An isoleucine on a strand of the target, with a glutamate and an arginine close by in the chain, offered a nonpolar foothold in a largely charged site. The target was an EVE domain-containing protein from Thermoprotei, and its partner was a helical minibinder of 65 residues. Every complex described here was modeled, and every binding outcome was a prediction drawn from those models, with nothing measured.

Target sequence: MLGVEELPKYWIITVTEENWQVVKSTNIYGAPETQISRSAHNLIKPGDIIIFYVRKKGSKNLGGKFVGAFKVVSDWYRDDKPLWPDETREGKVKYPWRVKLEPIRLGVADFKELVPKLKFIEKKDRAQAYLVGTPANLRRPISEQDAMTIIESLS

Starting binder sequence: MSRRRERRLARQIRRHAARLARGSPAAREYLRRIGPLPDLSAERYRRFFHALLDVIIEENRRRRQ

That isoleucine was I104. From helix 3, the binder laid L53, I56 and I57 against it, while binder N60 hydrogen-bonded to the target backbone at P103 and I104. Salt bridges joined binder D54 to target K71, and binder R61 and R64 to target E102. The binder's helix 1 ran along a target helix bearing Q145, M148 and E152. This starting design served as the first running best.

The first substitution, R64A in the binder's helix 3, came out behind in the prediction. Arginine had formed a salt bridge with target E102, whereas alanine, short and uncharged, kept no lasting contact. More distant interactions also lapsed, including the hydrogen bond from binder H16 to target E152. Losing the charge pair was a plausible cause, and R64 stayed.

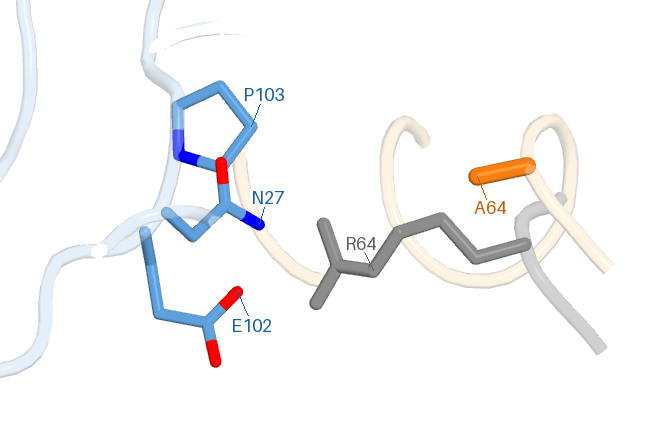
R64A is shown with the old side chain in gray, the new one in orange, and target N27, E102 and P103 in blue. The close-ups each come from a single predicted structure, whose polar contacts are dashed; the text goes by what most predictions agree on, which may be fewer bonds.

L20W+L53V was predicted to impair binding severely. In helix 1, L20 had rested against target R105, and in helix 3, L53 had covered target I104. The new design could not be placed reliably on the target. Tryptophan may have been too bulky, or valine too short and too poor a helix former, but their effects could not be separated.

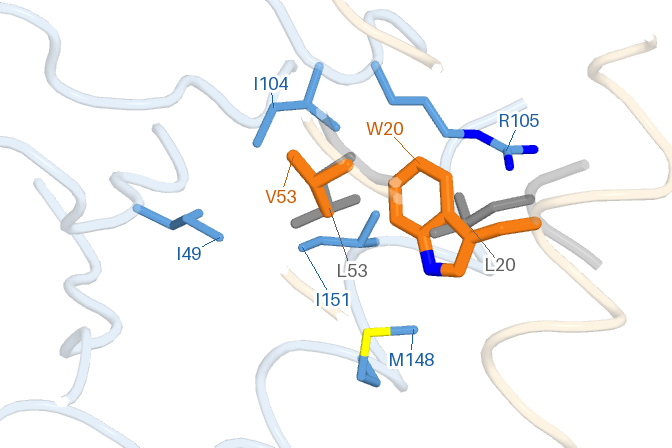
L20W+L53V is shown with target I49, I104, R105, M148 and I151.

F49M+H50M, in helix 3, outperformed the running best in silico. F49 had touched target M148, and M49 reached E144 as well. M50 kept the histidine's contact with target P8 and exchanged a hydrogen bond to Y10 for packing against it. Elsewhere, binder L20 shifted from target R105 to E152, while binder I13 and R46 lost their packing on M148 and E144, respectively. Flexible methionines may have followed this surface better than rigid rings, although neither could be credited alone. Both were carried forward.

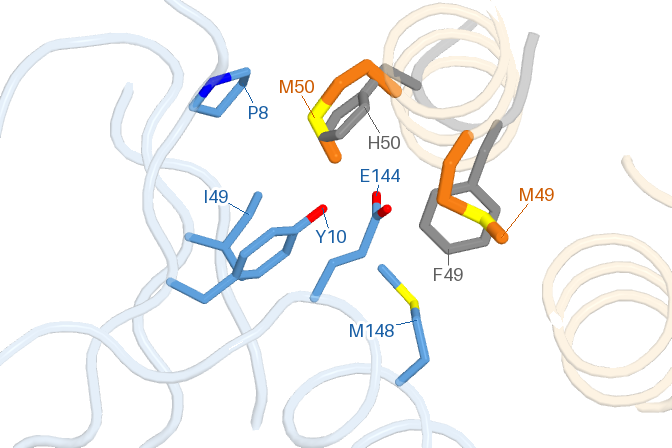
F49M+H50M appears beside target P8, Y10, I49, E144 and M148.

With D54Q, the design came out far behind in the prediction. The helix 3 aspartate had made a salt bridge with target K71, and glutamine met the same lysine through a hydrogen bond. Since the partner remained while the negative charge disappeared, a neutral amide seemed a poor replacement for a carboxylate here.

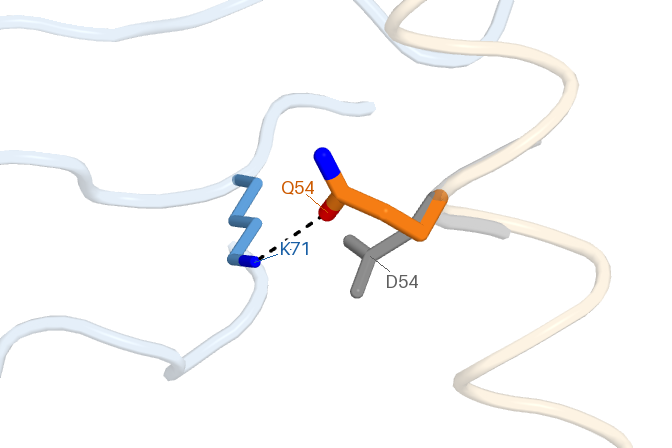
D54Q is drawn with target K71.

Q12M, in helix 1, also underperformed by a wide margin in silico. In the running best, glutamine only grazed target Q145, whereas methionine settled against it. The contacts did not explain the loss, and they showed that extra packing need not make a better design.

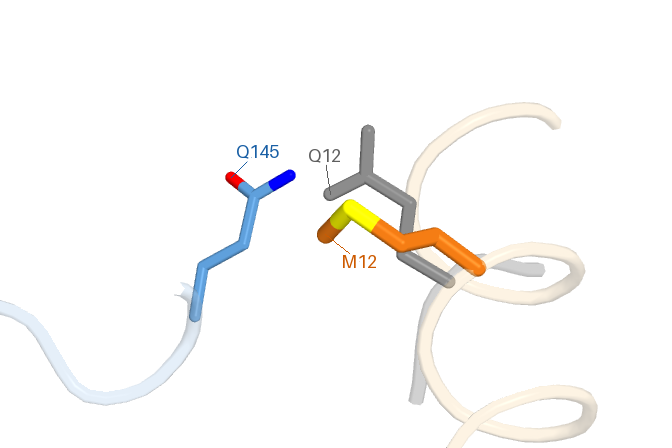
Q12M is drawn with target Q145.

At the next position, I13Y was predicted to improve binding. Isoleucine had scarcely reached target E144, but tyrosine both lay against that glutamate and hydrogen-bonded to it. Its longer side chain probably suited the gap, with a ring to cover the glutamate's carbon stem and a hydroxyl to donate to the carboxylate. The running best now carried I13Y+F49M+H50M.

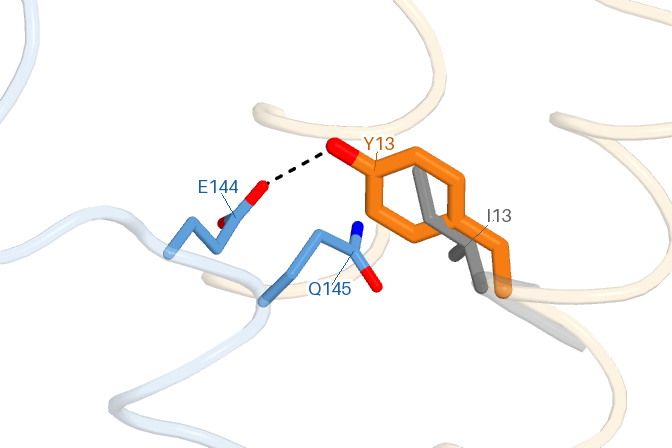
I13Y appears beside target E144 and Q145.

M49P fell far behind this new running best in the prediction. Methionine had lain against target E144 and M148, and with proline the model found no dependable arrangement of the complex. Proline lacks the backbone amide hydrogen that a helix uses for its internal bonds, so it may have distorted helix 3 besides shortening the side chain.

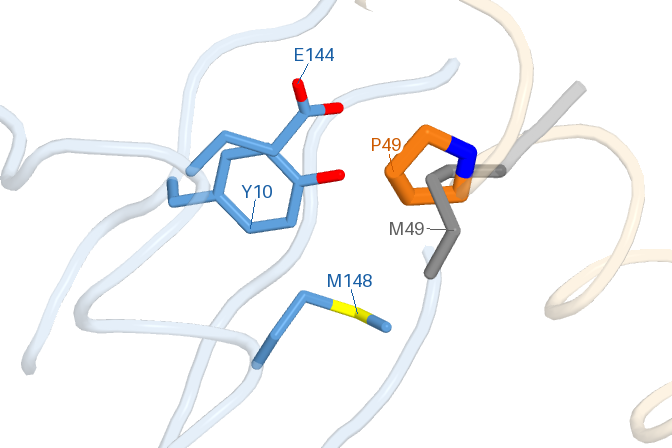
M49P is shown with target Y10, E144 and M148.

R19E+M49F underperformed in silico. In helix 1, R19 had formed a salt bridge with target E152. Glutamate still touched E152 and made a backbone hydrogen bond with target R105, but it brought like charges together. The restored F49 kept target M148 and lost E144. Binder L20 also came away from target I151 and E152, and binder M50 from target Y10. Charge repulsion was a reasonable suspect, though the phenylalanine could have contributed.

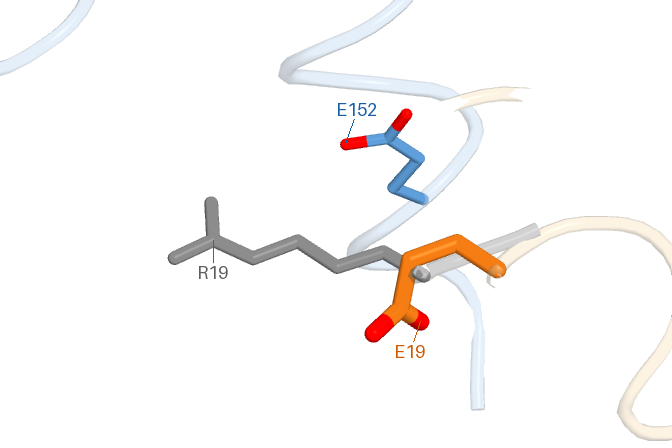
The R19E substitution is drawn with target E152.

R8P+M50R came out about level in the prediction. Position 8 in the binder's helix 1 had no persistent contact as either arginine or proline. R50 kept the contact with target P8 but lost Y10. Meanwhile, binder Q12 gained packing and a hydrogen bond with target Q145, and binder L53 left target I104. These shifts may have offset one another, and the running best was retained.

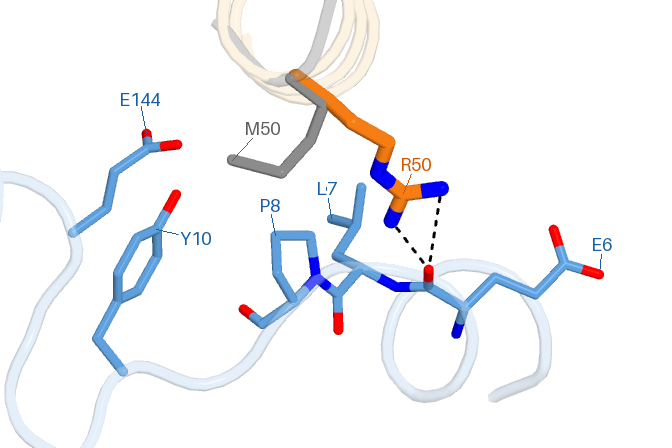
The M50R substitution appears with target E6, L7, P8, Y10 and E144.

A18L+M49P was predicted to impair binding greatly. Neither alanine nor leucine at position 18 of helix 1 engaged the target steadily. This time P49 still touched target E144 and M148, and binder M50 gained a contact with target I49. The contacts therefore gave no clear reason for the loss, although strain from a helical proline would fit the result for M49P alone.

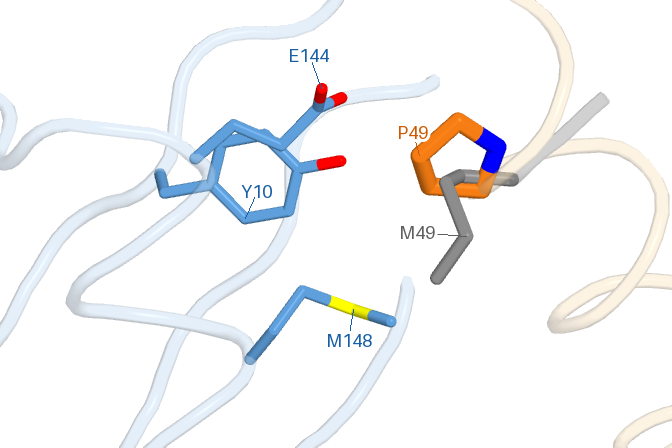
The M49P substitution appears beside target Y10, E144 and M148.

M49P+M50R underperformed heavily in silico. The methionines had spanned target E144, M148, P8 and Y10, and their replacement left no trustworthy model of the interface. Because M50R had appeared in a design that held level, while M49P had been costly by itself, proline was the likelier cause.

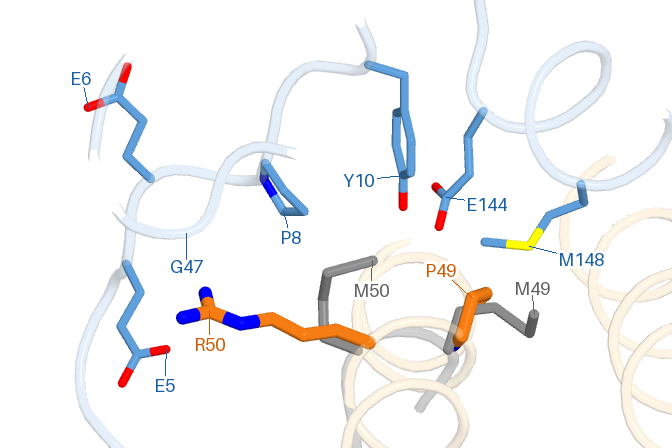
M49P+M50R is shown with target E5, E6, P8, Y10, G47, E144 and M148.

The prediction put G23D+M49P far behind as well. G23, in helix 1, had only brushed target R105, while M49 had rested on target E144 and M148. The altered binder had no well-defined position on the target. Proline could have accounted for the whole loss, so this design revealed little about the aspartate.

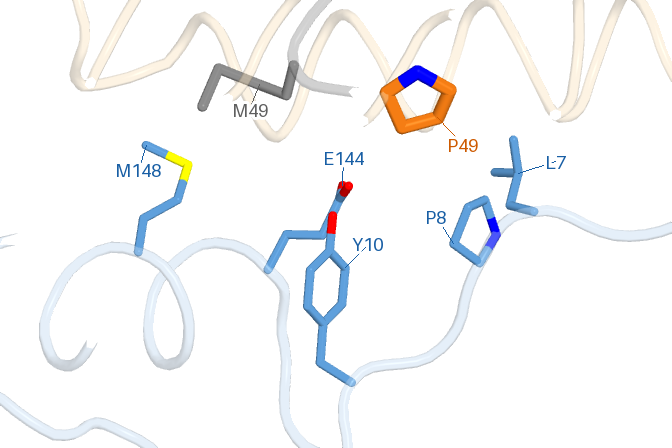
The M49P substitution is drawn with target L7, P8, Y10, E144 and M148.

G23D alone left predicted binding essentially unchanged. Unlike glycine, aspartate lay against target R105 and formed a salt bridge with it, but binder L20 lost its backbone hydrogen bond with that same arginine. One interaction may simply have been traded for another. The substitution was not kept, though it pointed further toward proline as the problem in the preceding design.

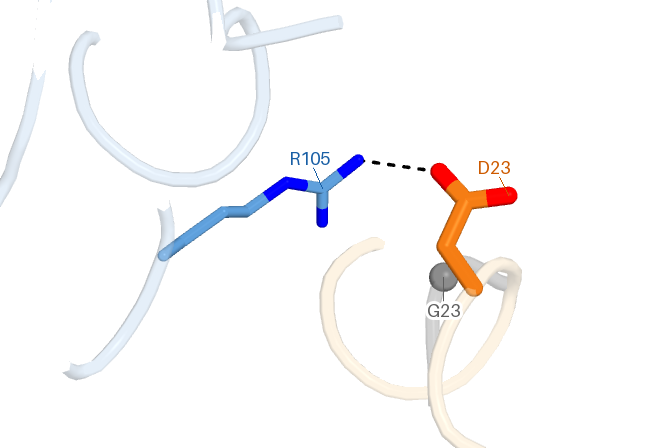
G23D is drawn with target R105.

N60I, in helix 3, was predicted to impair binding sharply. Asparagine had hydrogen-bonded to the target backbone at P103 and I104, and the isoleucine design could not be positioned with any certainty. An amide can satisfy the exposed backbone groups of a strand, which a hydrocarbon cannot do. Those bonds probably helped hold the helix in register.

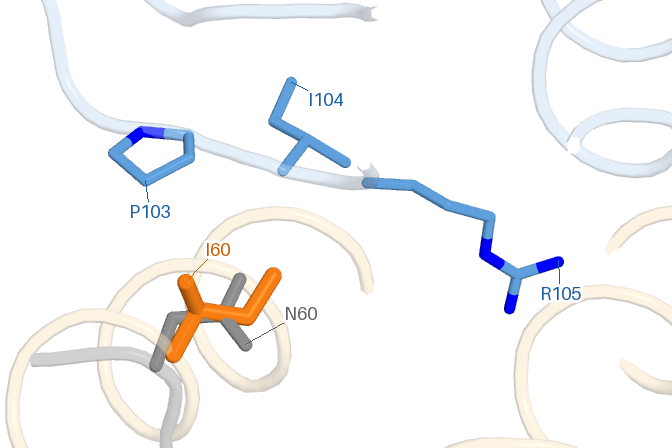
N60I, laid onto the earlier design's pose, is shown with target P103, I104 and R105.

D54Q+I57A came out behind in the prediction. Glutamine again turned the salt bridge with target K71 into a hydrogen bond. Alanine, a turn further along helix 3, kept the isoleucine's contacts with target E102 and I104 but no longer reached K71. Binder R64 lost its salt bridge to E102, and binder M50 picked up target I49. A looser hold on the lysine was a plausible cause. The loss was milder than for D54Q alone, but the running best had changed in between, so this did not establish any benefit from alanine.

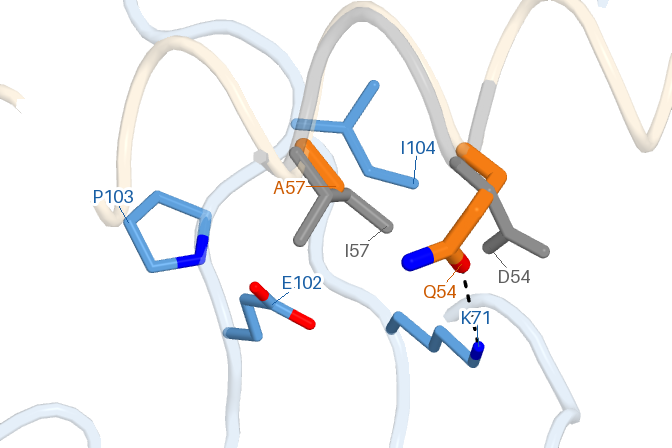
D54Q+I57A appears with target K71, E102, P103 and I104.

In silico, L20A fell far short of the running best. The helix 1 leucine had nestled against target I151 and E152 and made a backbone hydrogen bond with R105. With alanine, no credible complex emerged. Alanine offers the same backbone groups, so the missing nonpolar bulk was the more likely explanation.

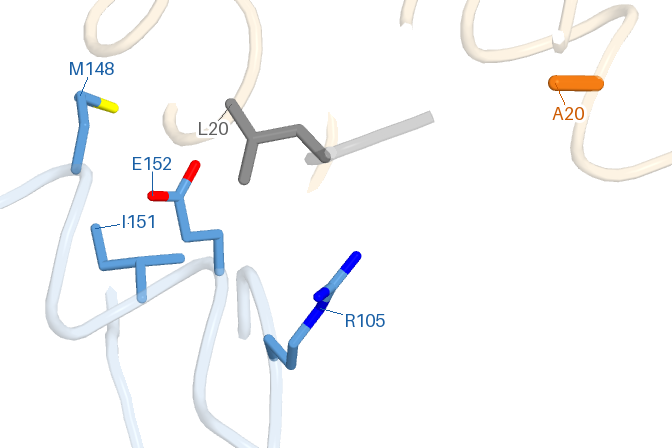
L20A, laid onto the earlier design's pose, is shown with target R105, M148, I151 and E152.

M50I came out neither ahead nor behind in the prediction. Isoleucine preserved the contact with target P8 and gave up the one with Y10, as arginine had done. Packing against that tyrosine thus seemed dispensable, and the running best kept its methionine.

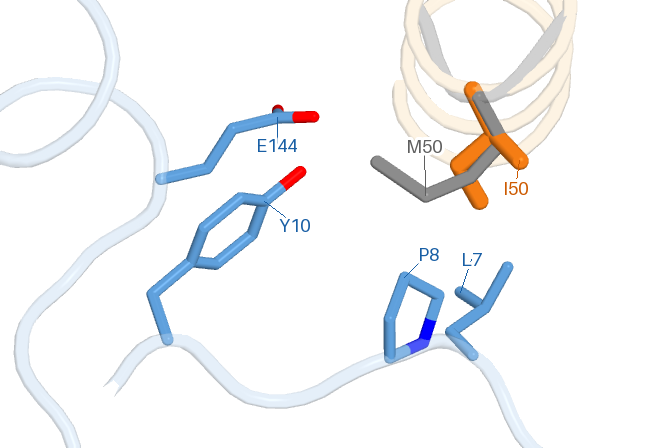
M50I is drawn with target L7, P8, Y10 and E144.

The best design overall carried I13Y+F49M+H50M. It came out far ahead of the starting binder in the prediction, and its interface was modeled with confidence.

Final binder sequence: MSRRRERRLARQYRRHAARLARGSPAAREYLRRIGPLPDLSAERYRRFMMALLDVIIEENRRRRQ

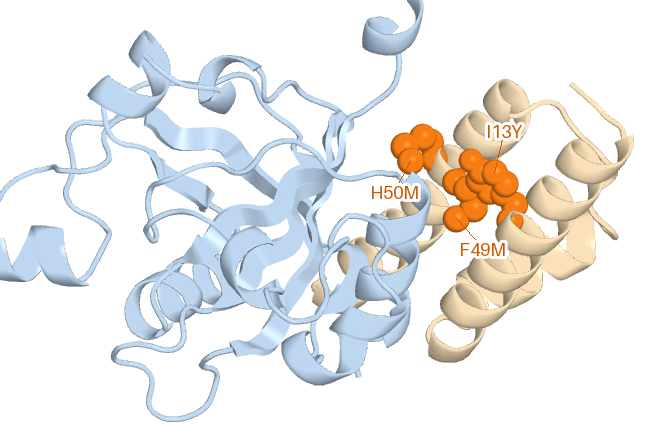
The whole final complex is shown with the target in pale blue, the binder in pale orange, and the side chains that differ from the start as orange spheres.

Taken together, the predictions favored a binder that combined nonpolar packing with well-matched polar partners. Along the target's strands, the best design covered I104 with binder L53, I56 and I57, although none of these was tested alone. The evidence was more direct for an amide at binder position 60 to meet the target backbone, an acid at 54 opposite target K71, and a long basic side chain at 64, which joined binder R61 opposite target E102.

Along the target's helix, the predictions favored tyrosine at binder position 13 to reach target E144, and leucine at 20 against target I151 and E152. Arginine at binder position 19, facing E152, and methionine at 49, across E144 and M148, also appeared preferable, though that support came mainly from paired substitutions. Binder position 50 was more permissive, with methionine, isoleucine and arginine all reaching target P8.

The changes to avoid, by these predictions, were proline at binder position 49, alanine at 20 or 64, methionine at 12, isoleucine in place of the amide at 60, and loss of the charge at 54. A new contact was not enough to earn a substitution its place, since even an added salt bridge could leave predicted binding where it had been.